The target is the beta subunit of an aromatic-ring-hydroxylating dioxygenase from Burkholderiaceae.

Target sequence: MADRPPILASSEAPDIREVESFLRHEVDLLDKRQFDDWVGLFDLDGYYWAPATPDQESPLTQVSIFYDDRALMTQRISRLKHERIHSQIPHARTVHSVTNAVVSRFDSHAGLVTVCSKFLMAEYRPSVPEGIERLFAGDYVHELVRSEMGFIIKSKKATLINCDSTFSPLALYF

Starting binder sequence: MLLIRVMRELGEEALRRVKRFVRELPPEENGVLSIRLEEDPEDPNFAIIVVEHRRPEVAVKIQREQNKYYNGLQFKMRPSQ

Predicted starting complex, target first:
């Protein structure tokens, strides 16, 4: 089970349109609640990081909003998929918009592509008598490697503009 | 110090899990000085577990361990006074 997907070497940075298509696909999986497919985009040693301060340098020496390897991601989505049905409250819905993607670094030796982009995520949580809407905004940094099937995520960093604030409970990924 | 904000009704359970995890850490990885549960002064529906520590790495270990059991926890670090 530990075999890595093949990484395709390339001397050229990928086409930005191909990168943009991948970013749209990635967040669409979250919006459609296709969480197993979403986790599957990550390399076996891939991780998701949402820093807790705008200038946080490391997830290893400061706590973060999220710092999840694939095992933790799988545990979180398992809880999301198996919400108790007797609550009668529908699950939260989201929409992500990803814009302004640029390839900020390409390491042709490692096949590593660093992509910076901006995101907005609207979240609606149904409730009685009135649902609750939240809006999240920030920057993404994706570290990607190319494979036969497109891209594999080595890391995804989501830095909220208000990452150092107090949030109501967060259950969904940005 | 590490602050863990949790729904009030889960506070005692979460506190016990943090204490158990810390007790089981190797001494060289520990660095926890105290662990206590307080009411959230801003919102009575929440409680805050306060972990005093001298090693920021242990705060990250605690966070990752607690996230195995709960969604929706919020973690903050504050400098020592």
């Amino acid at each position: 089970m530990a075999d890595r997907p093949p990484i395709l070497a390339s001397s050229e940075a990928p086409d930005i349109r191909e990168v943009e298509s991948f970013l749209r696909h990635e967040v669409d999986l979250l919006d459609k609640r296709q969480f197993d497919d979403w986790v599957g985009l990550f390399d076996l040693d891939g991780y998701y990081w949402a820093p807790a301060t705008p200038d946080q340098e490391s997830p290893l020496t400061q706590v973060s909003i999220f710092y999840d390897d694939r095992a933790l991601m799988t545990q979180r989505i398992s809880r999301l998929k198996h919400e108790r049905i007797h609550s009668q409250i529908p699950h939260a819905r989201t929409v992500h918009s990803v814009t302004n993607a640029v390839v900020s670094r390409f390491d042709s030796h490692a096949g590593l592509v660093t992509v910076c982009s901006k995101f907005l995520m609207a979240e609606y949580r149904p409730s009685v008598p009135e649902g609750i809407e939240r809006l999240f905004a920030g920057d993404y940094v994706h570290e990607l490697v190319r494979s036969e099937m497109g891209f594999i995520i080595k890391s995804k960093k989501a830095t909220l503009i208000n990452c150092d604030s107090t949030f109501s409970p967060l259950a969904l990924y940005f | 110090m590490l602050l863990i904000r949790v729904m009030r009704e889960l506070g005692e359970e979460a506190l016990r899990r943090v204490k158990r995890f810390v007790r089981e850490l190797p001494p060289e990885e520990n660095g926890v000085l105290s662990i206590r549960l307080e009411e959230d002064p801003e919102d009575p529906n929440f409680a805050i577990i306060v972990v005093e520590h001298r090693r920021p790495e242990v705060a990250v270990k605690i966070q990752r361990e607690q996230n195995k059991y709960y969604n929706g926890l919020q973690f903050k670090m504050r400098p020592s006074q």

All structures are computed, and each change in binding reflects how a structure prediction model rates the interface, with nothing measured.

## Candidate 1: N71D + R78A

Binder N71, in a loop, hydrogen-bonds to and rests against target R79. Binder R78, in strand 4, has no lasting contact with the target.

The pair is predicted to boost binding, and both mutations carry forward. D71 forms salt bridges with target R76 and R79 and lies against R79 and A171, while A78 stays out of contact. Binder Y70 loses its backbone hydrogen bond to target R79, and binder M77 leaves target Q62. A carboxylate beside these arginines is the likely source of the gain, though R78A may contribute.

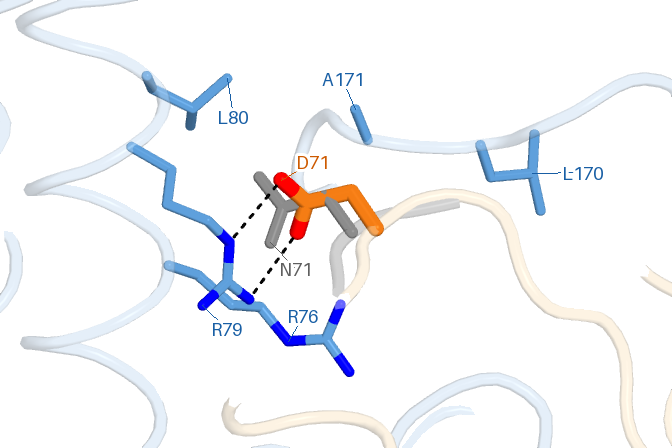
N71D (old side chain gray, new one orange) is shown with target R76, R79, L80, L170 and A171 in blue. In every panel, a dashed line is a polar contact in that particular model; the discussion ignores those that don't recur across predictions.

## Candidate 2: Q66M + K76R

Binder Q66, in helix 2, makes no regular target contact. Binder K76, in strand 4, hydrogen-bonds to target T166.

Predicted affinity is higher, so this becomes the best design so far. M66 is also out of contact, and binder R76 only grazes target V63, D164, S165 and T166. The contacts do not explain the improvement, and neither mutation can be credited alone.

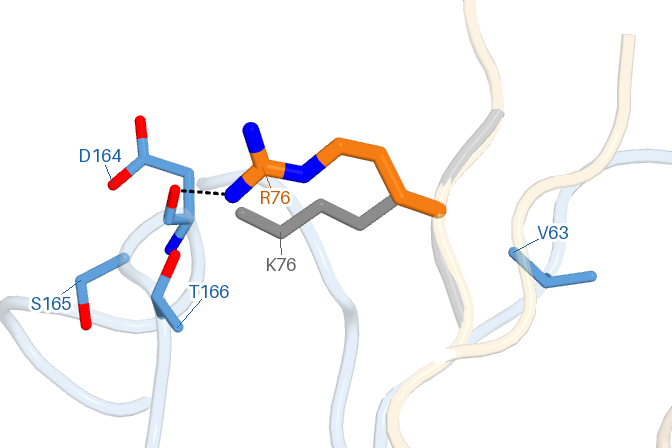
K76R is shown with target V63, D164, S165 and T166.

## Candidate 3: R5N

Binder R5, in strand 1, lies against target T166 and hydrogen-bonds to the backbone of F167.

This candidate is expected to be a weaker binder, and R5 stays. N5 makes no lasting contact, and a new contact between binder V60 and target V63 does not compensate. Asparagine can donate hydrogen bonds, but it is probably too short to reach this target loop.

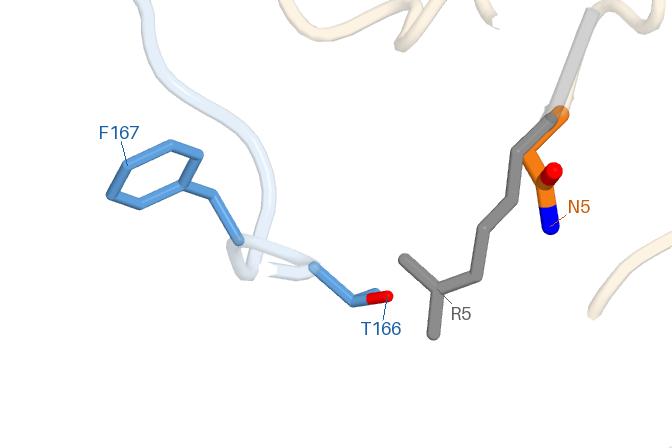
R5N is shown with target T166 and F167.

## Candidate 4: A59F + D71N

Binder A59, in helix 2, just brushes target V63. Binder D71 holds the salt bridges to target R76 and R79.

Predicted binding is weaker, and neither mutation is kept. F59 still only brushes V63. N71 returns to hydrogen bonding and packing with R79, and the Y70 and M77 contacts lost in candidate 1 reappear. Asparagine has nearly the shape of aspartate without the charge, so the missing salt bridges are the likely cost, although F59 may share the blame.

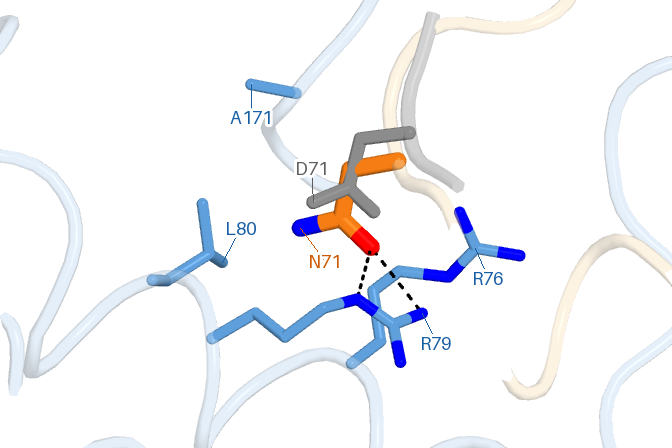
D71N is shown with target R76, R79, L80 and A171.

## Candidate 5: Y69V + F75E

Binder Y69, in helix 2, lightly touches target R79. Binder F75, in strand 4, sits against target V63.

These mutations are predicted to diminish binding sharply and are dropped. The model cannot place the binder with confidence, so there are no reliable new contacts to read. Glutamate would put a charge against a nonpolar valine, and valine at 69 is smaller and less suited to a helix than tyrosine. Either could be responsible.

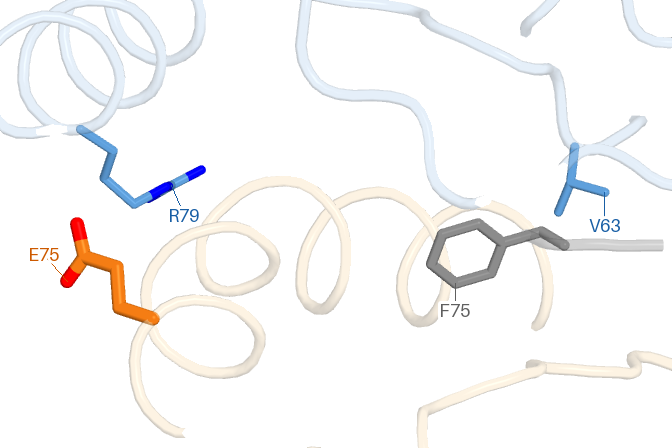
F75E is overlaid on the earlier design's pose, with target V63 and R79.

## Candidate 6: R5S + D71H

Binder R5 reaches target T166 and the F167 backbone, while binder D71 pairs with target R76 and R79.

Predicted affinity is much lower, leaving the best design so far unchanged. S5 falls out of contact, and H71 rests on target L80 and A171 without salt bridges. Binder G72 loses its backbone hydrogen bond to target L170, and binder Q74 gives up target S165 and T166 while gaining a bond to the S168 backbone. Removing polar anchors at both positions may loosen the hold on this whole target loop.

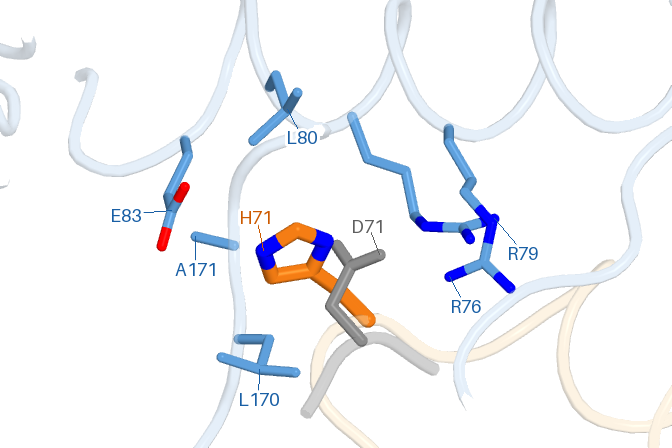
D71H is shown with target R76, R79, L80, E83, L170 and A171.

## Candidate 7: L2I + D71Y

Binder L2, in strand 1, touches target V63. Binder D71 is salt-bridged to the arginines of the target helix.

The combination is expected to hurt binding badly and is set aside. I2 keeps the V63 contact, while Y71 lies against target E83 and A171 and forms no salt bridges. Although L2I is not tested separately, the pattern across asparagine, histidine and tyrosine suggests that position 71 needs its negative charge.

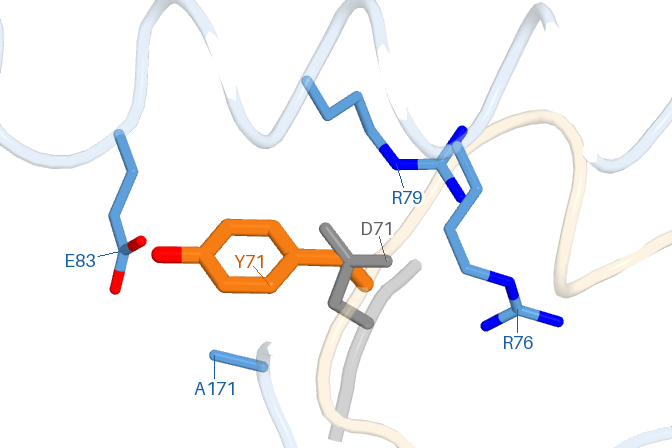
D71Y is shown with target R76, R79, E83 and A171.

## Candidate 8: R5A + Q63Y

Binder R5 engages target T166 and F167. Binder Q63, in helix 2, packs against target V63 and hydrogen-bonds to the S64 backbone.

Predicted binding is weaker, so both original residues remain. A5 has no lasting contact, and Y63 keeps the packing but loses the hydrogen bond. Among other shifts, binder N67 gains a hydrogen bond to target R76 while binder D71 loses its salt bridge there. Both mutations remove a bond to the target backbone, which plausibly explains the decline, though shortening R5 could be enough.

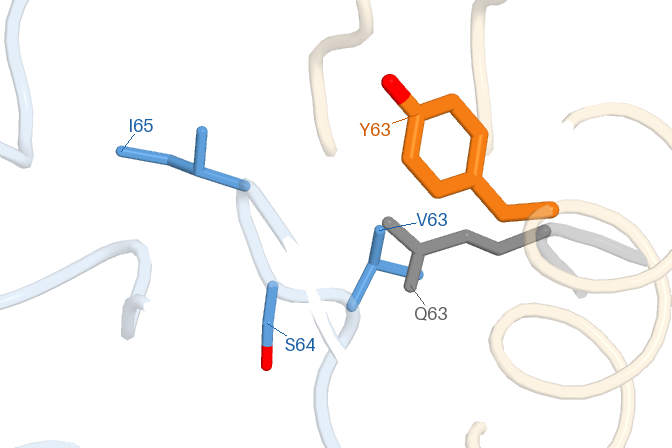
Q63Y is shown with target V63, S64 and I65.

## Candidate 9: E57Q + G72A

Binder E57, in helix 2, rests on target T61. Binder G72, in the loop before strand 4, makes a backbone-to-backbone hydrogen bond with target L170.

The result is expected to be a far weaker binder and is not kept. Q57 still rests on T61, but A72 touches target P169 and loses the L170 bond. Glycine may allow a backbone shape or close approach that even a methyl group disturbs, though an effect of E57Q cannot be excluded.

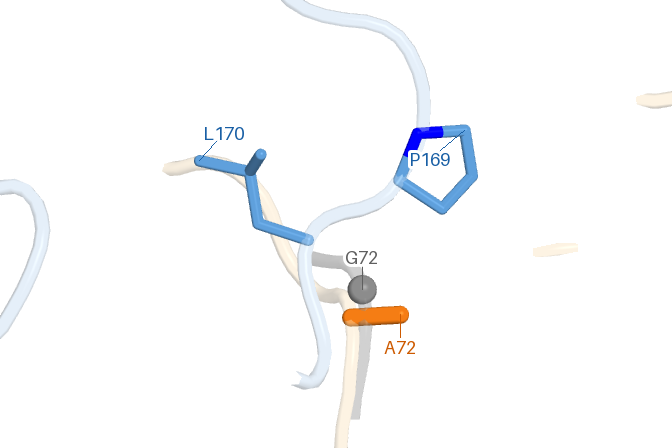
G72A is shown with target P169 and L170.

## Candidate 10: N67R + K68A

In binder helix 2, N67 lies against target L72 and R76, and K68 against target Q75. Both hydrogen-bond to target R79 through their backbones.

Predicted affinity is about the same, and the mutations are not adopted. Binder R67 adds packing with target F66, a salt bridge with D68 and a backbone bond to R76, but brings its positive charge close to that arginine. Binder A68 keeps its backbone bond and loses Q75, while binder R64 loses its bond to the target Y67 backbone. The gains may simply cancel against the repulsion and lost contacts.

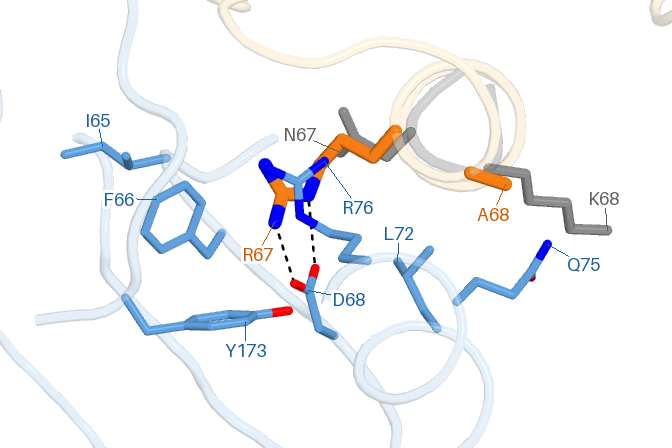
N67R + K68A is shown with target I65, F66, D68, L72, Q75, R76 and Y173.

## Candidate 11: V60W + R76Q

Binder V60, in helix 2, nestles against target L60, T61 and Q62. Binder R76 skims target V63 and D164 through T166.

The pair is predicted to diminish binding and is discarded. W60 packs against target L60 and hydrogen-bonds to its backbone, but gives up T61 and Q62. Binder Q76 skims the same residues as before. Binder E57 also leaves target T61, and binder R64 loses its bond to target Y67. The bulky indole may push the helix away from this loop, though R76Q could also matter.

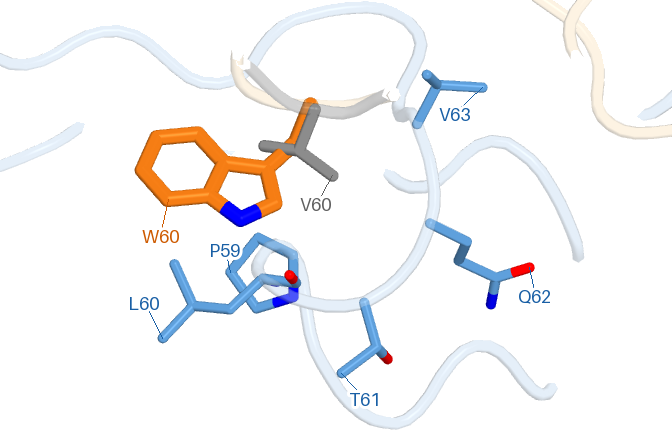
V60W is shown with target P59, L60, T61, Q62 and V63.

## Candidate 12: A59K

Binder A59 sits in helix 2, in only faint contact with target V63.

Predicted binding is essentially unchanged, and A59 stays. K59 hydrogen-bonds to the target T61 backbone, and binder R76 and M77 gain contacts with target S165 and Q62. Meanwhile, binder L2 leaves target V63 and binder R64 loses its bond to target Y67. This position appears to tolerate a long side chain without net benefit.

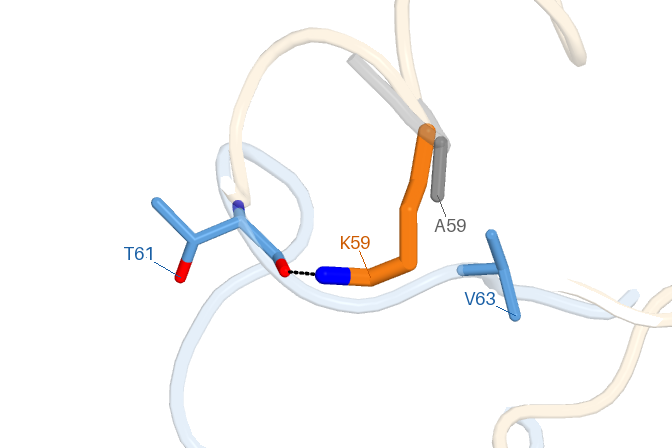
A59K is shown with target T61 and V63.

## Candidate 13: G72F

Binder G72 has no side chain and bonds to target L170 backbone to backbone.

This mutation is expected to hurt binding severely, so the glycine is retained. F72 packs widely, against target F66, R76, L80, L170, A171 and L172. Yet the L170 hydrogen bond disappears, as it does with alanine, and binder R64 loses its bond to target Y67. The backbone fit that glycine permits seems to be worth more than added nonpolar contact.

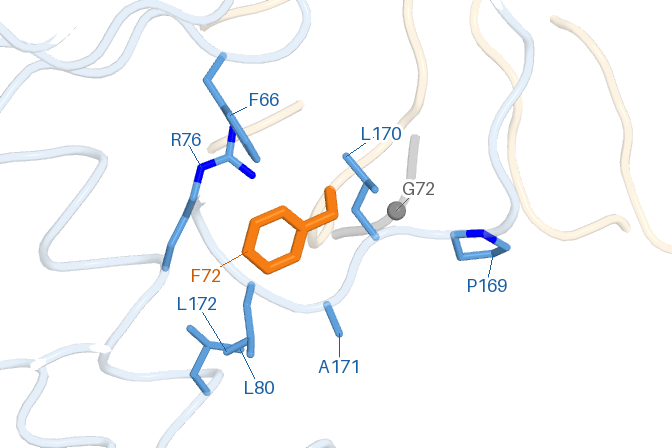
G72F is shown with target F66, R76, L80, P169, L170, A171 and L172.

## Candidate 14: N67S

Binder N67, in helix 2, packs against target L72 and R76, and its backbone hydrogen-bonds to R79.

Predicted binding is stronger, making this the best design so far. S67 keeps the L72 contact and the R79 bond, and now hydrogen-bonds to target R76. The binder's own R76 also gains a bond to the target S165 backbone. A small hydroxyl probably suits the space beside the target arginine, accepting a hydrogen bond without the like-charge repulsion that R67 brings.

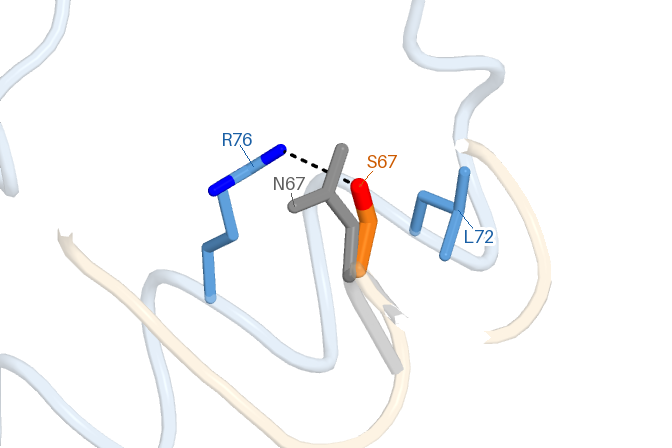
N67S is shown with target L72 and R76.

## Candidate 15: R5E + R64K

Binder R5 contacts target T166 and the F167 backbone. Binder R64, in helix 2, bonds to the target Y67 backbone, forms a salt bridge with D69 and packs against L72.

Predicted affinity is far lower, and neither mutation carries forward. E5 only grazes T166, and K64 retains just the salt bridge. Glutamate cannot donate arginine's hydrogen bond, and lysine lacks the broad guanidinium group that can engage several partners at once. Both losses may contribute.

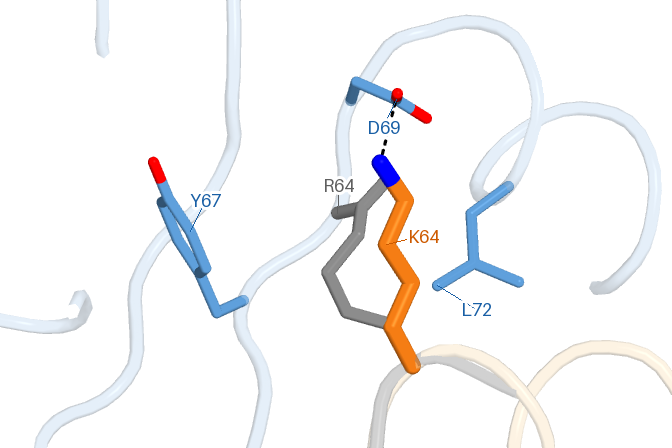
R64K is shown with target Y67, D69 and L72.

## The final design

The best design overall is candidate 14, carrying Q66M + N67S + N71D + K76R + R78A. It is expected to be a much stronger binder than the start, and its interface is predicted with confidence.

Final binder sequence: MLLIRVMRELGEEALRRVKRFVRELPPEENGVLSIRLEEDPEDPNFAIIVVEHRRPEVAVKIQREMSKYYDGLQFRMAPSQ

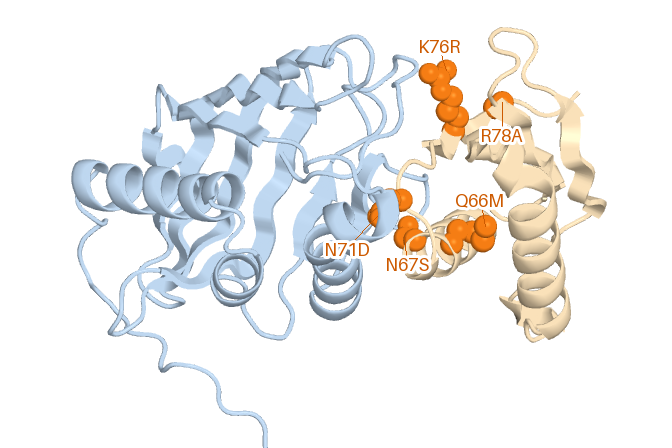
The final complex is shown with the target in pale blue, the binder in pale orange and the side chains that differ from the start as orange spheres.

## What this target wants

At the target helix bearing R76 and R79, the predictions favor an aspartate at binder position 71 and a small hydrogen-bond acceptor, serine, at 67. Glycine at binder 72 preserves the backbone bond to target L170.

Along target S165 to F167, they favor long hydrogen-bond donors, most clearly binder R5, accompanied by Q74 and R76. Binder Q63 and R64 likewise bond to the target backbone, at S64 and Y67, and R64 also pairs with target D69. Nonpolar binder residues L2, V60, F75 and M77 cover the target loop from L60 to V63.

The predictions argue against shortening R5, removing the charge at 71 or adding a side chain at 72. With less certainty, because these come from paired mutations, they also disfavor bulky rings at 60 and 63, lysine at 64 and a charge at 75. Extra packing is not expected to help when it costs a backbone hydrogen bond or a salt bridge.